# Side-chain changes in a minibinder against Arabidopsis ATG8h

Autophagy-related protein 8h (ATG8h) of *Arabidopsis thaliana* belongs to a ubiquitin-like family that recruits cargo receptors to autophagosomes.

Target sequence: MGIVVKSFKDQFSSDERLKESNNIIAKYPDRIPVIIEKYSNADLPDMEKNKYLVPRDMTVGHFIHMLSKRMQLDPSKALFVFVHNTLPQTASRMDSLYNTFKEEDGFLYMCYSTEKTFG

The starting binder is a helical protein of 63 residues: QNPVKKFEKLYKEYKKWLEKAKKKKGLSDSEVKDLIFEVEMLLPENDIEEVEKALEYAKSLVQ

The target site includes a strand carrying Tyr52, Leu53, Val54 and Pro55, with Met58, Phe63 and Met66 nearby. Around these lie many basic side chains, including Lys27, Arg31, Lys49, Lys51, Lys69 and Arg70, and the acidic Glu20 and Glu48.

All structures and outcomes here are computed predictions, untested by experiment. Each mutant is made from, and compared with, the parent sequence, meaning the best binder so far.

## 1. p.Asp34Leu and p.Phe37Met

According to the prediction, p.Asp34Leu with p.Phe37Met makes the binder worse at holding the target. Helix 2 loses a charge and an aromatic ring, but neither the starting binder nor this mutant can be placed reliably on the target, so contacts offer no explanation.

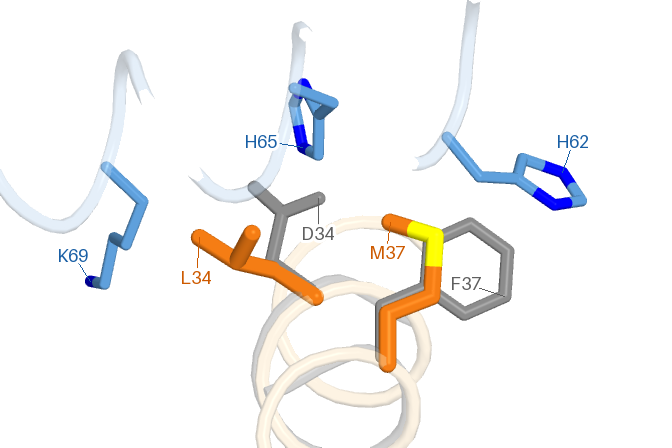
Changes p.Asp34Leu and p.Phe37Met near target His62, His65 and Lys69, with the old binder laid onto the new pose (old side chains gray, new orange, target residues blue). The close-ups each come from a single predicted structure, whose polar contacts are dashed; the description keeps to bonds found in a majority of the models.

## 2. p.Asp34Glu and p.Glu49Asp

With p.Asp34Glu and p.Glu49Asp applied, binding is expected to be reduced. Both preserve charge, lengthening an acid in helix 2 and shortening one in helix 3. The binding mode remains unresolved.

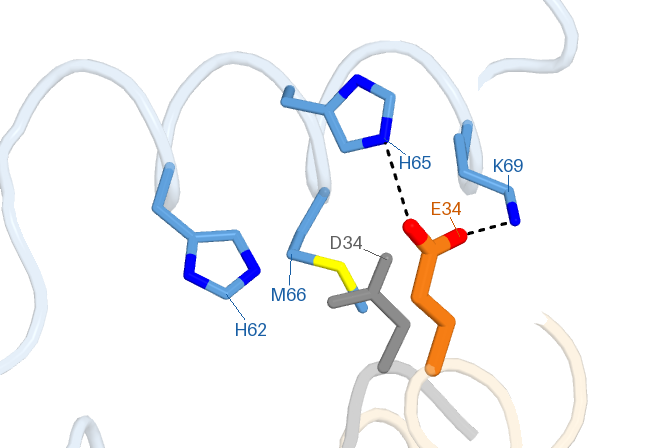
Change p.Asp34Glu with target His62, His65, Met66 and Lys69.

## 3. p.Glu45Trp and p.Asp47Ile

Predicted affinity after p.Glu45Trp and p.Asp47Ile stands about level with that of the parent sequence. Replacing acids in the loop and helix 3 with hydrophobic residues yields no dependable placement, and neither change is kept.

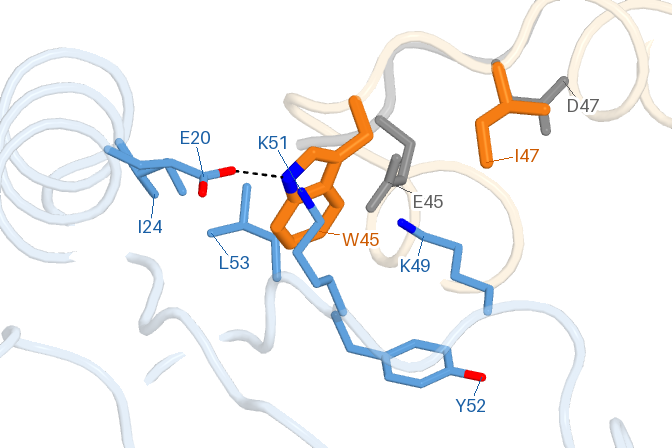
Changes p.Glu45Trp and p.Asp47Ile with target Glu20, Lys49, Lys51 and Leu53.

## 4. p.Asp34Leu

In this binder, p.Asp34Leu alone slightly reduces modelled binding, again without a defined interface. The drop is smaller than in mutant 1, suggesting that methionine at 37 adds a cost there.

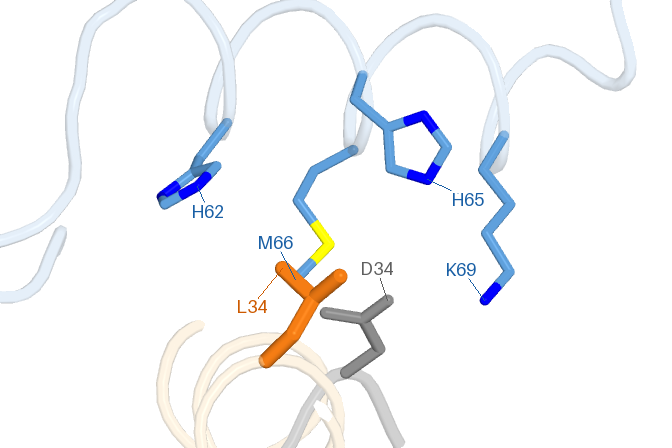
Change p.Asp34Leu with target His62, His65, Met66 and Lys69.

## 5. p.Asp34Ile and p.Leu42Tyr

With p.Asp34Ile and p.Leu42Tyr installed, the binder is predicted to be inferior. A β-branched residue enters helix 2 and a phenol ring enters the loop, but the placement is too uncertain to interpret. The starting binder remains the parent sequence.

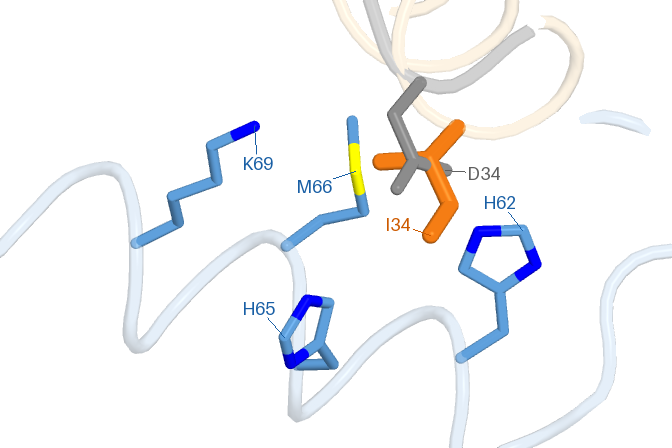
Change p.Asp34Ile with target His62, His65, Met66 and Lys69.

## 6. p.Val4Ile and p.Leu43Asp

According to the prediction, p.Val4Ile with p.Leu43Asp makes the binder better at holding the target, and both are carried forward. A defined interface now emerges. Ile4, in helix 1, rests against target Lys27. Asp43, in the loop, forms a salt bridge with target Lys51 and touches target Leu53, although it also approaches the target's like-charged Glu20. The new ion pair plausibly helps orient the binder, but the two changes cannot be credited separately.

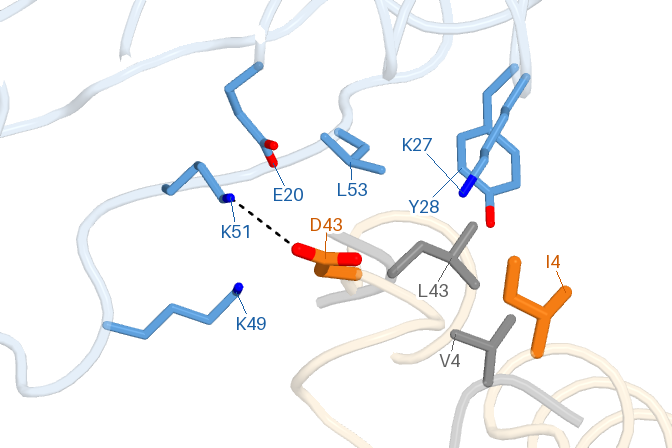
Changes p.Val4Ile and p.Leu43Asp with target Glu20, Lys27, Lys51 and Leu53.

## 7. p.Asp47Asn

With p.Asp47Asn applied, computed binding is enhanced, and this mutant becomes the parent sequence. Residue 47, in helix 3, still lies against target Lys49, but a hydrogen bond replaces the salt bridge. Elsewhere, binder Glu8 gains a hydrogen bond to target Tyr28 and binder Glu40 meets target Pro55, while binder Ile4 eases away from target Lys27 and binder Met41 from target Met58 and Phe63. A neutral amide apparently suffices here, though these mixed shifts do not clearly explain the gain.

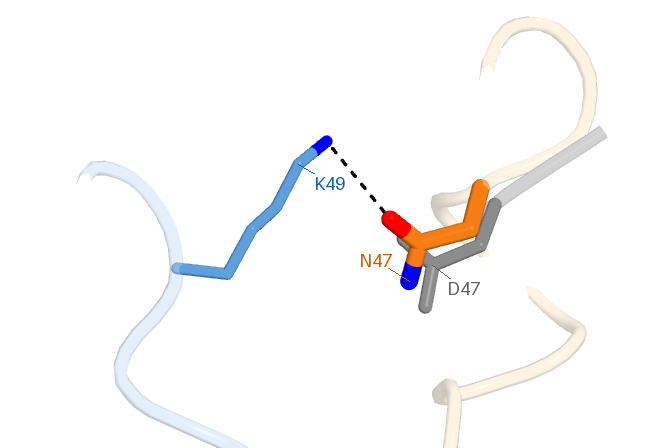
Change p.Asp47Asn with target Lys49.

## 8. p.Pro44Phe and p.Asn47Glu

Predicted affinity after p.Pro44Phe and p.Asn47Glu stands far below that of the parent sequence. Beforehand, loop residue Pro44 nestles against target Tyr28 and Leu53, and Asn47 bonds to target Lys49; afterwards, no reliable binding mode survives. Proline may hold the loop in a suitable shape, although the longer acid at 47 could also contribute to the loss.

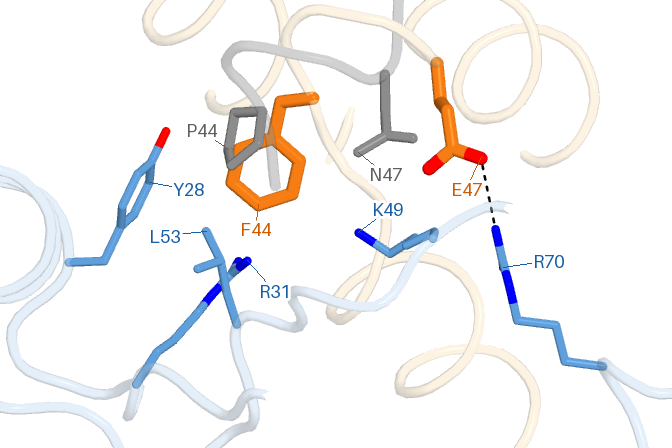
Changes p.Pro44Phe and p.Asn47Glu with target Tyr28, Lys49 and Leu53.

## 9. p.Ile4Glu, p.Glu50Lys and p.Glu52Lys

In this binder, p.Ile4Glu, p.Glu50Lys and p.Glu52Lys probably reduce predicted binding, and none is kept. Glu4 makes a salt bridge with target Lys27, which isoleucine only grazes. In helix 3, Glu50 pairs with target Arg70, whereas Lys50 pairs with target Glu48 and brings positive charge near that arginine. Binder residue 52 makes no lasting contact in either form. Position 50 thus lies between opposite charges, where repulsion may offset the attraction offered by either sign.

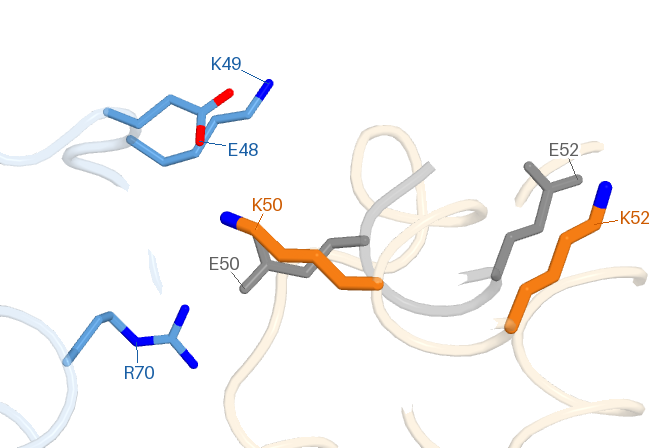
Changes p.Glu50Lys and p.Glu52Lys with target Glu48, Lys49 and Arg70.

## 10. p.Phe37Leu and p.Glu40Ile

With p.Phe37Leu and p.Glu40Ile installed, the binder is expected to prove superior, and both helix 2 changes are retained. Phe37 spans target Pro55, Met58, His62 and Met66, whereas leucine touches only the methionines. Ile40 preserves the backbone hydrogen bond to target Arg31 but gives up glutamate's contact with target Pro55. Meanwhile, binder Met41 regains target Met58 and Phe63. Better seating of this methionine may outweigh the losses, which include the salt bridge from binder Glu50 to target Arg70.

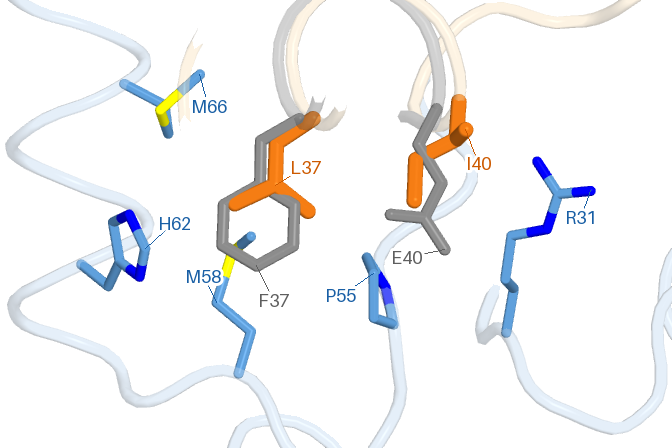
Changes p.Phe37Leu and p.Glu40Ile with target Arg31, Pro55, Met58 and Met66.

## 11. p.Trp17Tyr, p.Asn47Asp and p.Glu50Phe

According to the prediction, p.Trp17Tyr, p.Asn47Asp and p.Glu50Phe together improve the binder's hold, giving a new parent sequence. Residue 17, in helix 1, has no persistent target contact before or after. Asp47 restores the salt bridge to target Lys49. Phe50 removes an acid from beside target Glu48 and lies against both that residue and target Lys49, whose aliphatic stems can accommodate a ring. Because asparagine outperforms aspartate in mutant 7, Phe50 is a plausible source of the gain, but it is not tested alone.

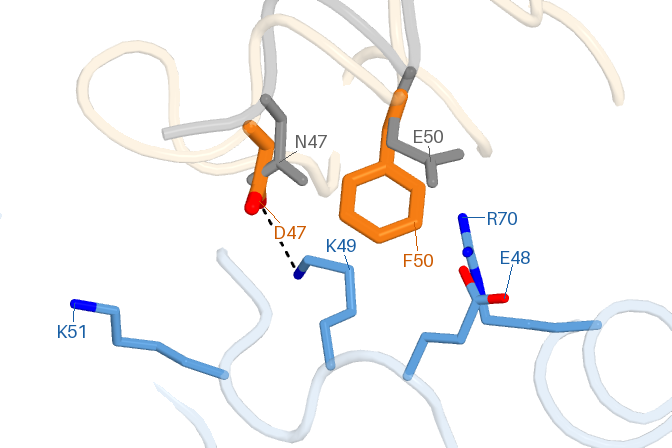
Changes p.Asn47Asp and p.Glu50Phe with target Glu48, Lys49, Lys51 and Arg70.

## 12. p.Asp34Tyr, p.Leu42Ile and p.Asp47Gln

With p.Asp34Tyr, p.Leu42Ile and p.Asp47Gln applied, modelled binding is greatly reduced. In the parent sequence, Asp34 hydrogen-bonds to target His62 and His65, touches target Met66 and pairs with target Lys69, while binder Leu42 and Asp47 engage target Lys49. The mutant has no trustworthy placement. Losing the compact acid at 34 is a likely contributor, consistent with earlier replacements there.

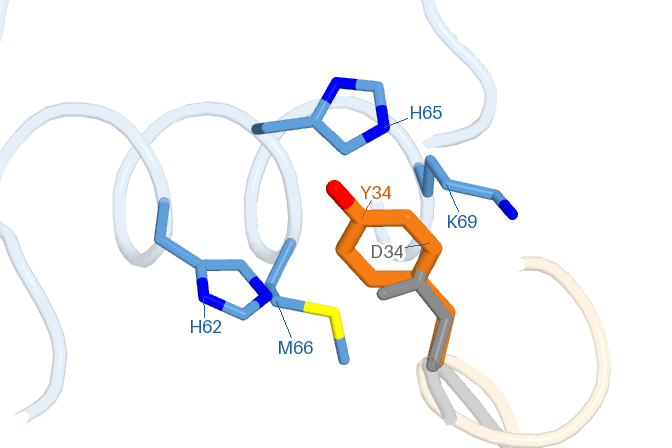
Change p.Asp34Tyr with target His62, His65, Met66 and Lys69.

## 13. p.Ile4Val and p.Leu37Phe

Computed affinity after p.Ile4Val and p.Leu37Phe stands below that of the parent sequence. Residue 4 remains peripheral. Phe37 recovers its broad footprint, but binder Asp34 loses its hydrogen bond to target His62, and binder Ile40 and Met41 cease packing against target Arg31 and Val54, respectively. The ring may gain its contacts at its neighbours' expense.

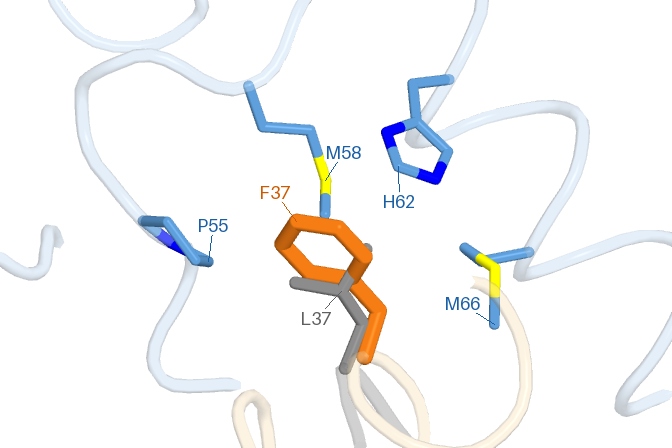
Change p.Leu37Phe with target Pro55, Met58, His62 and Met66.

## 14. p.Met41Val and p.Phe50His

In this binder, p.Met41Val and p.Phe50His sharply reduce predicted binding. Val41, in helix 2, keeps the backbone hydrogen bond with target Leu53 and touches target Tyr52, but lacks methionine's contacts with target Pro55 and Phe63. His50 merely brushes target Glu48 and Arg70, and binder Asp34 loses its bonds to target His62 and Lys69. The short valine may underfill the hydrophobic pocket, although its effect cannot be separated from that of histidine.

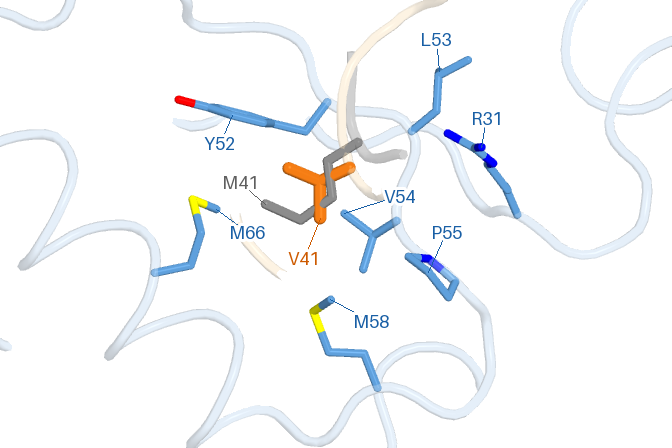
Change p.Met41Val with target Tyr52, Leu53, Val54, Pro55, Met58 and Met66.

## 15. p.Ile4Ser, p.Leu37Ile and p.Phe50Glu

With p.Ile4Ser, p.Leu37Ile and p.Phe50Glu installed, the binder is predicted to be slightly inferior. Ser4 scarcely reaches target Tyr28, and Ile37 adds contact with target Met66. Glu50 again pairs with target Arg70 while lying near target Glu48. Binder Met41 loses target Val54 and Pro55, which, together with the renewed repulsion, may account for the small decline.

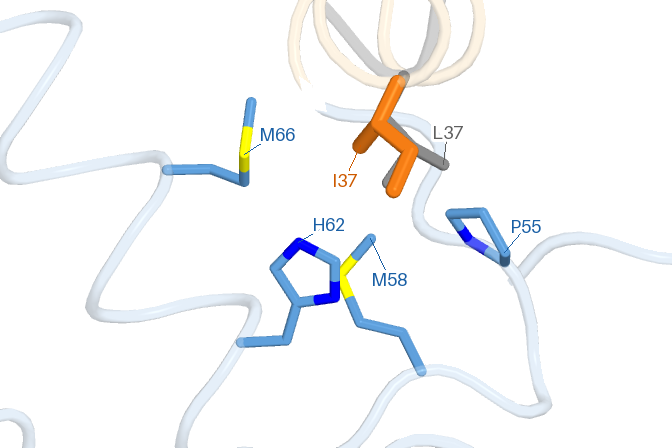
Change p.Leu37Ile with target Pro55, Met58, His62 and Met66.

## What the predictions favor

The best design is mutant 11: QNPIKKFEKLYKEYKKYLEKAKKKKGLSDSEVKDLILEVIMLDPENDIEFVEKALEYAKSLVQ

It carries p.Val4Ile, p.Trp17Tyr, p.Phe37Leu, p.Glu40Ile, p.Leu43Asp and p.Glu50Phe. Its predicted binding is far better than that of the starting binder, and its interface is modelled with moderate confidence.

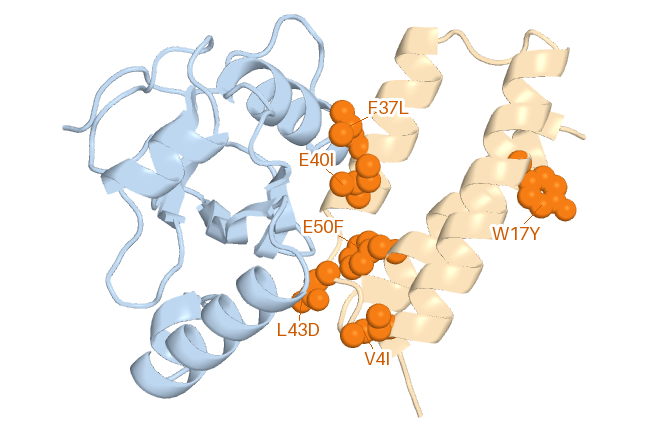
The final complex, with the target pale blue, the binder pale orange and side chains that differ from the start as orange spheres.

The predictions favor a long, flexible hydrophobic residue at binder position 41, where methionine contacts target Val54, Pro55, Met58, Phe63 and Met66 while its backbone bonds to target Leu53. Binder Leu37 and Ile40 flank it, Pro44 meets target Tyr28, and Phe50 covers target Glu48 and Lys49. Short acids suit the basic rim, with binder Asp34, Asp43 and Asp47 pairing with target Lys69, Lys51 and Lys49, respectively, although asparagine fares better at 47 in the only isolated comparison.

The predictions disfavor replacing binder Asp34, shortening Met41, placing phenylalanine at 37 or 44, and putting a charge at 50. Most of these preferences are inferred from combined changes and remain tentative for any single position.